Biochemist: The target is an Smr domain-containing protein from Longimonas: MIQLDDDGTTVTLDLHGLTVDEALAVTRRTLDLAEARGRVTLKVIHGHSTSGTPGQRTIKTALYNALEQGFLQRYQSNHHRQQGALILSLGVAQTNTAERIRSTEVWPP

The starting antibody Fv, numbered sequentially along each chain, is: VH: EVQLQQSGAELVRPGASVKLSCTASGFKHTTALFHWVKQRPEQGLEWIGRITPNRGTTEYDPSFQGKATITADTSSNTAYLELSSLTSEDTAVYYCTREDYEYGSRRFYWGQGTSVTVSS VL: DIQMTQSPASLSASVGETVTITCRASGNFLRFFAWYQQKQGKSPQLLVYNDDILADGVPSRFSGSGSGTQYSLKINSLQPEDFGSYYCQHDGVLWTMTFGGGTKLEVK

The predicted pose of the binder on its target:
């Protein structure tokens, strides 16, 4: 089961335990819904691990590649990198009590 | 009862532009994405792109970049498709479709389609 | 990216026959697989969603099955109103709408 929390302002998505492709798909869907429901922040938890093999794809490297040249590219100037997480600034709140994003809307991918 | 109502048929000349509309009603959620789909005569279905309400974020199939522009007006639950520089290849029926969610299922509801005919 | 191969592209059958249409995807993360029927001049109509759940009002002679990369639509005992085009659809890892190429089911 995917771990997702939506408090009406910040959406927190934990990608721990997913494959890279699953993580990208869930992140993309969660971002779509967070934007649609006027959330302010999307926090994507990807963990601390880096590949021990040069060039090996991880959730972290895939997310950073999406920031540079993929579906996250519009957030190149509106994000913050934390240890183990990527935080996207989506804008100011546009919907006060819009329905909470449920994990069943983003998972399974 | 959920419904997607599309604007009427268009007969247009090559080189012109056209803007189609799709208005949603009866849906529980105002936050689902709108998609546009093209179907040329006797051909299959082609996804054009989608728009995220509120933020207005769009994504297009690469083959429709520069041809299609999708916009929305969330206050009227209406999505729009603008097609530019029309040619005979743009003669098609254009469908809008919209997600509605129930327990992790994605169900797409379809409008009735808008016929666009490009002729000299 | 994920490609859909729908087969057959066309199919001739008689009323009363049972037919099967298949879709194969190039990837293994498919979710929300759906089947649509489209009659001449009409919009696509949902038949099956979530792989095997019949939409409201769809006769029980239709059934969907499959998992992973291969999915099938079976129509038992064809009726005259079943002739037309059929499309599979999924939104896999890209969360877009990806359609199979279609199957035109014609009366023999």
């Amino acid at each position: 089961m995917i771990q997702l929390d939506d408090d009406g302002t910040t959406v927190t998505l934990d990608l721990h335990g997913l494959t890279v492709d699953e993580a990208l798909a869930v992140t993309r869907r969660t971002l779509d819904l967070a934007e649609a429901r006027g959330r302010v922040t999307l926090k994507v938890i990807h963990g601390h691990s880096t590949s021990g093999t040069p060039g090996q794809r991880t959730i972290k490297t895939a997310l950073y590649n999406a920031l540079e040249q993929g579906f996250l590219q519009r957030y190149q100037s509106n994000h913050h990198r934390q240890q183990g997480a990527l935080i996207l600034s989506l804008g100011v709140a546009q919907t006060n009590t819009a329905e909470r994003i449920r994990s069943t809307e983003v998972w399974p991918p | 009862e959920v419904q997607l109502q599309q604007s009427g048929a268009e007969l247009v000349r090559p080189g012109a532009s056209v803007k189609l509309s799709c208005t949603a009603s009866g849906f529980k959620h105002t936050t689902a994405l709108f998609h546009w789909v093209k179907q040329r005569p006797e051909q299959g279905l082609e996804w054009i792109g989608r728009i995220t309400p509120n933020r207005g974020t769009t994504e297009y199939d690469p083959s429709f970049q520069g041809k299609a522009t999708i916009t929305a007006d969330t206050s009227s639950n209406t999505a729009y498709l603008e097609l530019s520089s029309l040619t005979s290849e743009d003669t098609a029926v254009y469908y809008c479709t919209r997600e509605d969610y129930e327990y992790g299922s994605r169900r797409f509801y379809w409008g009735q389609g808008t016929s666009v005919t490009v002729s000299s | 990216d994920i490609q859909m191969t729908q087969s057959p592209a066309s199919l001739s059958a008689s009323v009363g026959e049972t037919v099967t249409i298949t879709c194969r995807a190039s990837g293994n993360f498919l979710r929300f697989f759906a089947w649509y029927q489209q009659k001449q001049g009409k919009s696509p109509q949902l038949l099956v969603y979530n792989d095997d759940i019949l939409a409201d009002g769809v006769p029980s002679r239709f059934s969907g099955s499959g998992s992973g990369t291969q999915y099938s639509l079976k129509i038992n005992s064809l009726q005259p109103e079943d002739f037309g085009s059929y499309y599979c659809q999924h939104d896999g890892v890209l969360w877009t709408m990806t359609f199979g190429g279609g199957t035109k089911l014609e009366v023999k």

Structural biologist: All structures and all gains or losses in binding here are computed predictions, unconfirmed by measurement.

Biochemist: What do VH Y103D and VL L94F do?

Structural biologist: VH Y103 grazes target R102 and T104, and VL L94 grazes target R28. The variant ranks higher and becomes the reference. VH D103 still brushes T104, while VL F94 lies against target F71. That aromatic contact may help, though neither mutation is tested alone.

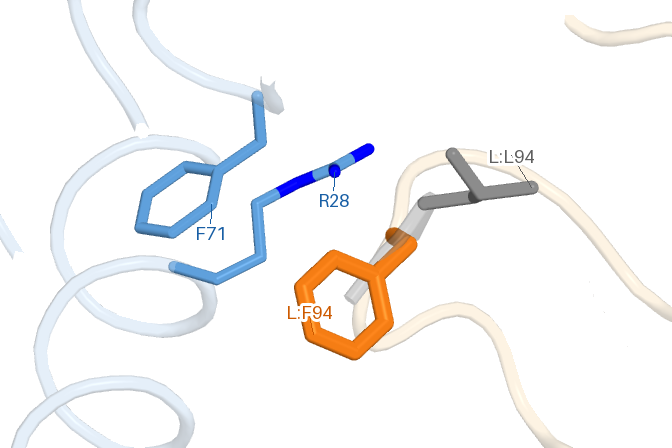
VL L94F near target R28 and F71, with the old side chain gray, the new one orange and target residues blue. These views use one predicted model apiece and draw its polar contacts as dashes; the text goes by what most predictions agree on, which may be fewer bonds.

Biochemist: And VH R50E with VH R106K?

Structural biologist: VH R50 forms a salt bridge with target D32 but sits near the like-charged R28; VH R106 is near target R29. The variant ranks much lower, with no reliable binding mode. Glutamate would replace attraction to D32 with repulsion, a plausible cause.

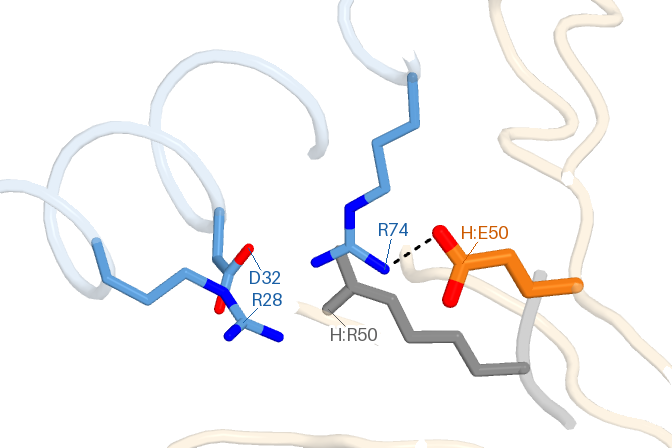
VH R50E with target R28, D32 and R74.

Biochemist: What about VH N54L and VL F32R?

Structural biologist: VH N54 hydrogen-bonds to target A36, Q94 and T95, mainly through their backbone, and VL F32 rests against target R29. The pair is expected to hurt badly, and the antibody cannot be placed with confidence. Leucine's side chain cannot hydrogen-bond, and the new arginine might repel R29.

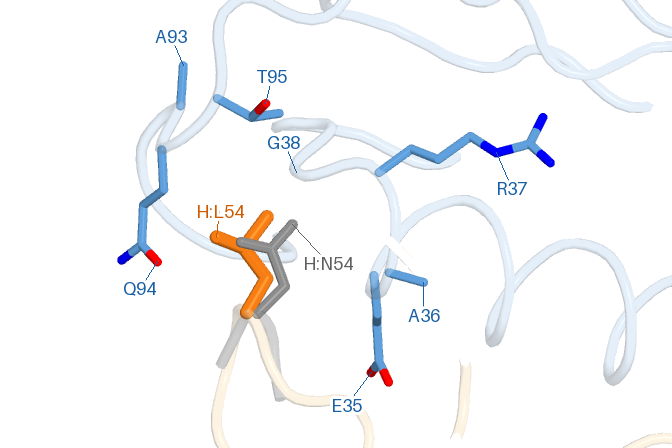
VH N54L with target A36, Q94 and T95.

Biochemist: How do VH T31A, T52I, P53L and Y101W fare together?

Structural biologist: VH T31 hydrogen-bonds to the target A36 backbone and touches T97. VH T52 contacts target E35 and A36, VH P53 has no consistent partner, and VH Y101 meets target R29 and E105. The modelled interface improves greatly, making this the reference. VH A31 nestles against A36 and R37, VH I52 keeps E35, and VH L53 stays free. VH W101 contacts target L33 and E105, hydrogen-bonding to the latter's backbone. Better nonpolar packing against the helix is a likely reason, but the four share the credit.

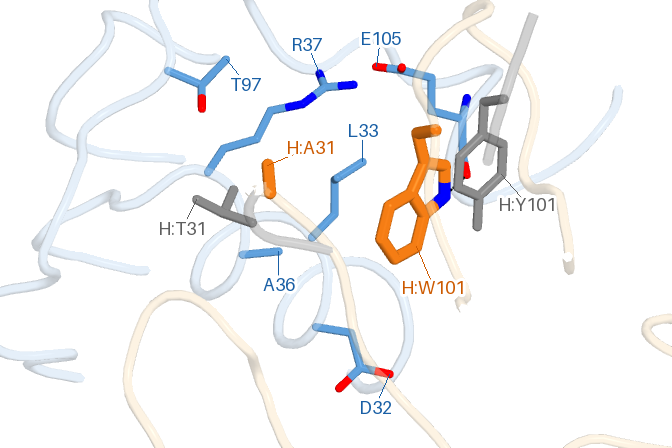
VH Y101W and T31A with target L33, A36, R37 and E105.

Biochemist: Suppose we make VH R50F and VH R106F?

Structural biologist: VH R50 still pairs with target D32, with R74 nearby, and VH R106 remains close to target R29. This ranks far worse. Neither phenylalanine finds a lasting contact, and the antibody repositions. Losing the salt bridge may outweigh any relief from repulsion.

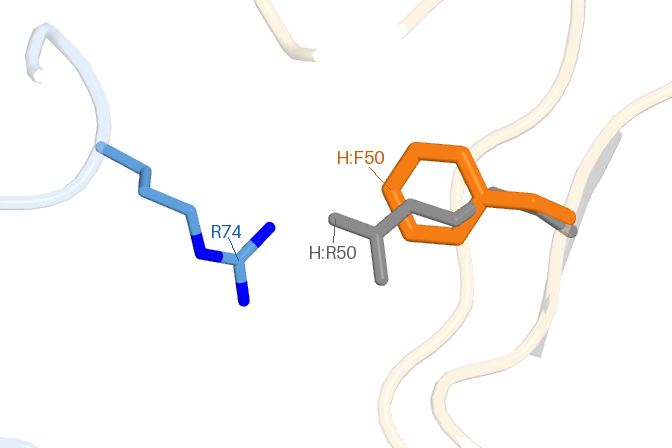
VH R50F near target R74.

Biochemist: What happens with VH T30R and VL F32Y?

Structural biologist: VH T30 hydrogen-bonds to target T95, while VL F32 touches target A25, R29 and W107. The variant is predicted to bind much more weakly. VH R30 has no partner, and VL Y32 contacts R29 and P108. Hydrogen bonds to the target Q94 and E105 backbone also vanish, suggesting a wider disturbance.

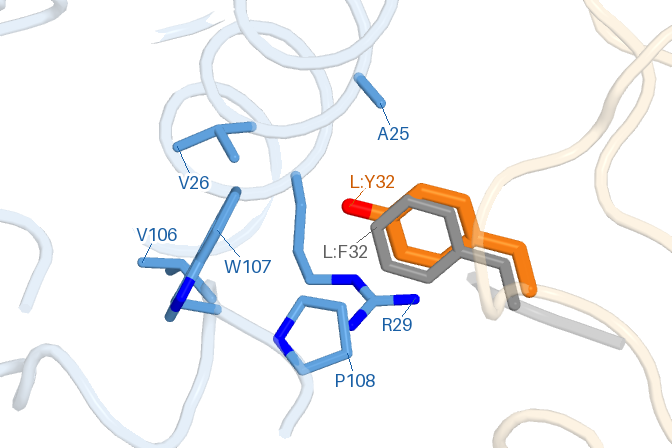
VL F32Y with target A25, R29, W107 and P108.

Biochemist: How about VH L33K with VL T96I?

Structural biologist: VH L33 leans on target D32, and VL T96 skims target R28. The variant ranks much lower and yields no trustworthy complex. Lysine beside aspartate looks attractive, but burying its charge may be costly; the isoleucine could also be responsible.

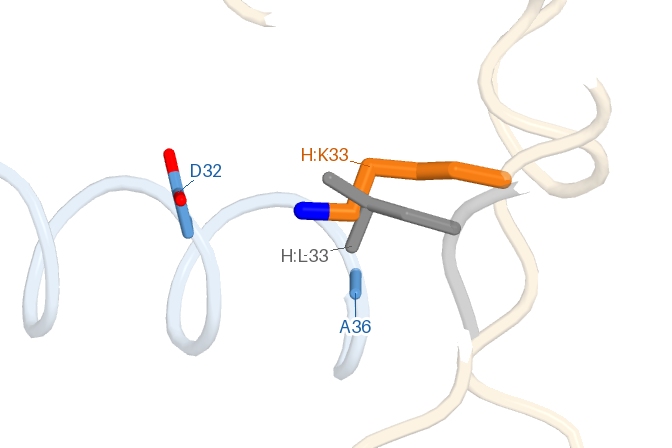
VH L33K with target D32 and A36.

Biochemist: And VH R55E alongside VL N28S, R31I and F32Y?

Structural biologist: VH R55 hydrogen-bonds to the backbone of target E35, R39, L90 and G91. VL N28 grazes target D21, VL R31 grazes W107 and P108, and VL F32 contacts A25, R29 and W107. The modelled interface deteriorates sharply, leaving the binding mode uncertain. Glutamate cannot donate hydrogen bonds to backbone carbonyls, so it is a suspect, though only one of four.

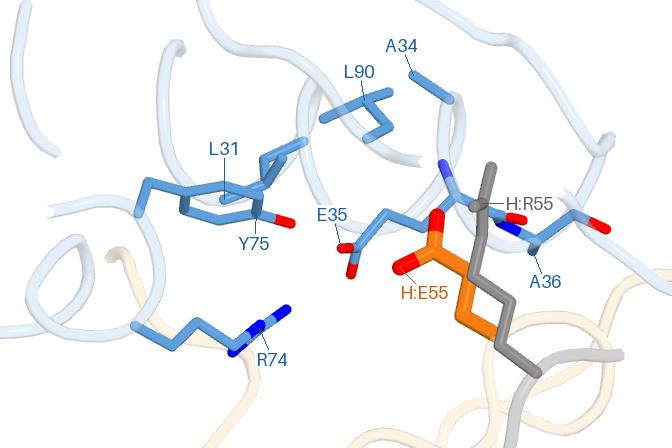
VH R55E with target E35, R74 and L90.

Biochemist: What of VL F32N and VL V93L?

Structural biologist: VL F32 has those same three partners, and VL V93 makes a backbone hydrogen bond with target R28. The variant ranks lower. The antibody moves, VL N32 loses contact, and VL L93 only brushes target A25, R28 and R29. The pair seems to fit this helix less snugly.

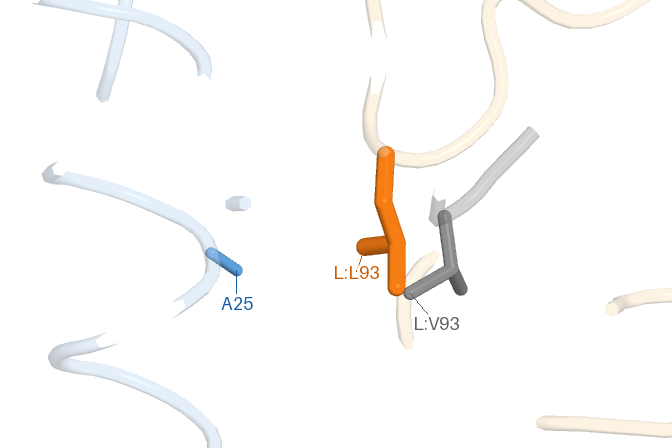
VL V93L near target A25.

Biochemist: What follows from VH T57I and VL W95G?

Structural biologist: VH T57 just reaches target E35, and VL W95 has no consistent partner here. The ranking is essentially unchanged, so the reference stays. VH I57 settles against target E35 and R74, and VL G95 grazes R28. Lost hydrogen bonds to target Q94 and E105 may offset the added packing.

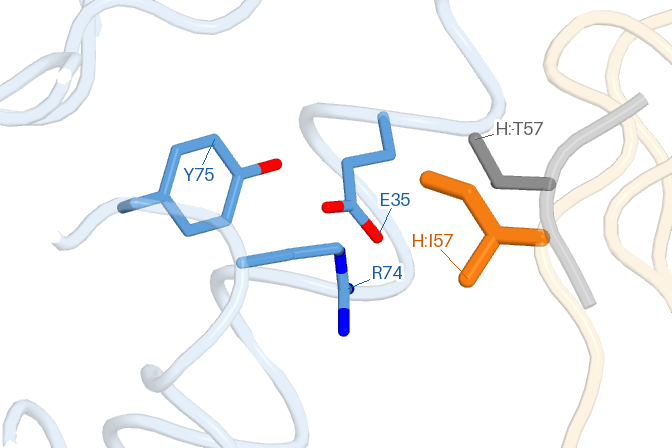
VH T57I with target E35, R74 and Y75.

Biochemist: And VL W95G with VH A31S instead?

Structural biologist: VH A31 sits against target A36 and R37, with VL W95 again unengaged. This is expected to hurt. VH S31 keeps both contacts and VL G95 grazes R28, but VH N54 loses a hydrogen bond to target Q94. Serine may suit the spot less well, or VH I57 may previously have masked a cost of the glycine.

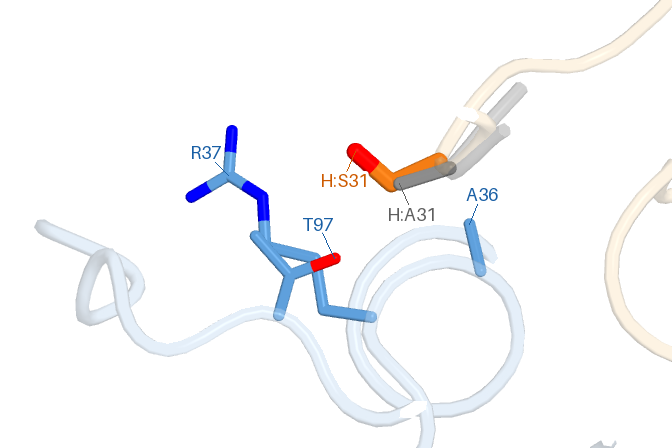
VH A31S with target A36, R37 and T97.

Biochemist: What if VH T57I is paired with VL F32Y?

Structural biologist: VH T57 only skims target E35, while VL F32 lies against target A25, R29 and W107. The variant ranks better and is the new reference. The antibody resettles: VH I57 contacts E35 and R74, VH R55 gains a salt bridge with E35, and VL Y32 has no lasting contact. A closer fit around E35 may explain it. Both mutations appeared in variants that brought no gain, so context evidently matters.

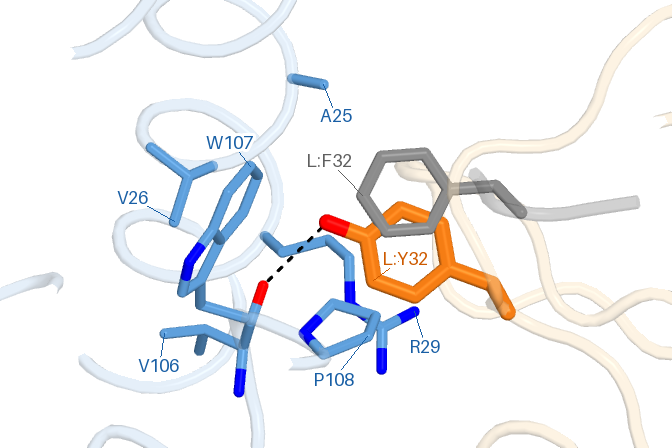
VL F32Y with target A25, R29 and W107.

Biochemist: How do VH R107Y and VL D51T compare?

Structural biologist: Neither original residue consistently touches the target. The variant is predicted to bind far more weakly. The replacements make no contact either, but elsewhere VH I52 loses target D32, and hydrogen bonds to target R29 and E99 disappear. The effect is presumably indirect, perhaps through loop shape.

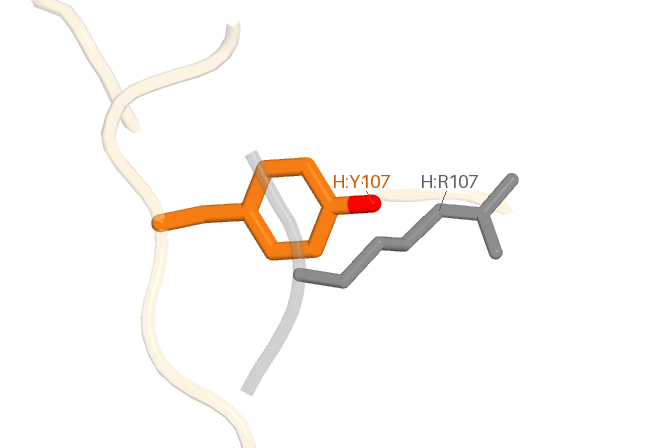
VH R107Y, with no target residue close enough to draw.

Biochemist: And VH A32G with VL L30I?

Structural biologist: VH A32 brushes target A36, and VL L30 has no regular target partner. This ranks much worse. Both replacements behave like the originals, and VH N54 loses packing against target Q94. The contacts do not explain so large a drop.

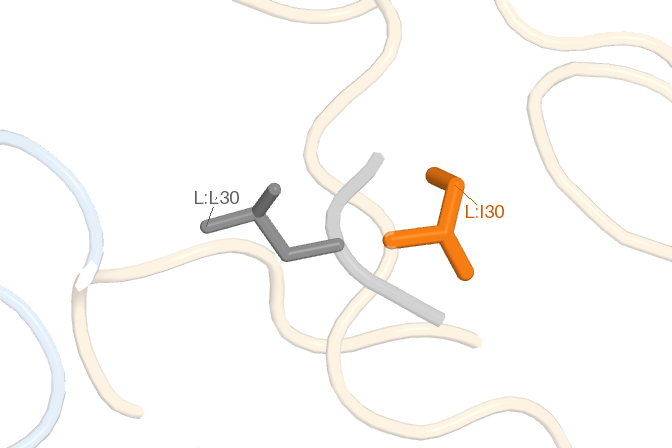
VL L30I, with no target residue close enough to draw.

Biochemist: What about VH R106L and VL G92S?

Structural biologist: VH R106 now has no persistent contact, while the VL G92 backbone hydrogen-bonds to target R29. The variant ranks far lower, with no dependable placement. Serine may distort a turn that needs glycine, though every variant replacing VH R106 has also dropped steeply.

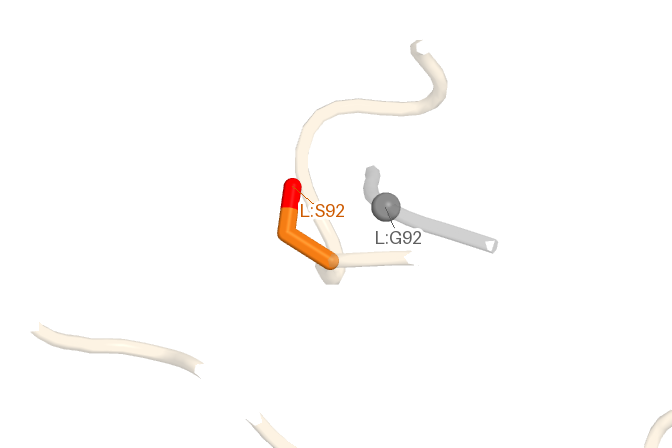
VL G92S, with no target residue close enough to draw.

Biochemist: And VH N54T with VH W101Y?

Structural biologist: VH N54 hydrogen-bonds to target A36 and Q94, and VH W101 covers target L33 and R37. The modelled interface deteriorates. VH T54 keeps only A36; VH Y101 hydrogen-bonds to target R29 and touches L33 and E105. Losing the Q94 and R37 contacts may outweigh those gains.

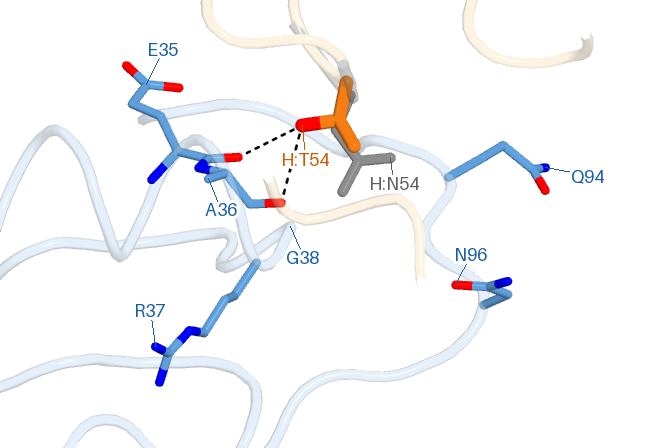
VH N54T with target A36, Q94 and N96.

Biochemist: Which design comes out on top?

Structural biologist: The one carrying VH T31A, T52I, P53L, T57I, Y101W and Y103D, plus VL F32Y and L94F. It ranks far above the start, with a confidently predicted interface: VH: EVQLQQSGAELVRPGASVKLSCTASGFKHTAALFHWVKQRPEQGLEWIGRIILNRGITEYDPSFQGKATITADTSSNTAYLELSSLTSEDTAVYYCTREDWEDGSRRFYWGQGTSVTVSS VL: DIQMTQSPASLSASVGETVTITCRASGNFLRYFAWYQQKQGKSPQLLVYNDDILADGVPSRFSGSGSGTQYSLKINSLQPEDFGSYYCQHDGVFWTMTFGGGTKLEVK

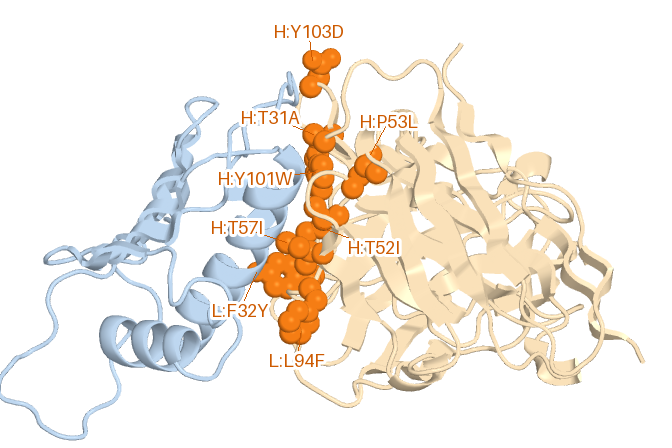
The final complex, with the target pale blue, the binder pale orange and side chains that differ from the start as orange spheres.

Biochemist: So what does this target want from a binder?

Structural biologist: The predictions favor charge pairing and nonpolar packing along the target helix from A25 to R37. VH R50 pairs with D32, VH E59 with R28, and VH R55 with E35, while also hydrogen-bonding to the R39 backbone. VH N54 supplies hydrogen bonds to A36 and Q94.

Around these, they favor small VH A31 against R37, isoleucines at VH 52 and 57 against E35, and a large aromatic, VH W101, over L33 and R37. VL G92, V93, F94 and W95 engage the region around R28 and R29.

They disfavor replacing VH R50, N54, R55 or R106, putting lysine at VH 33, and assuming that loop residues without target contacts are free to change. Since mutations always come in groups, these preferences remain inferences.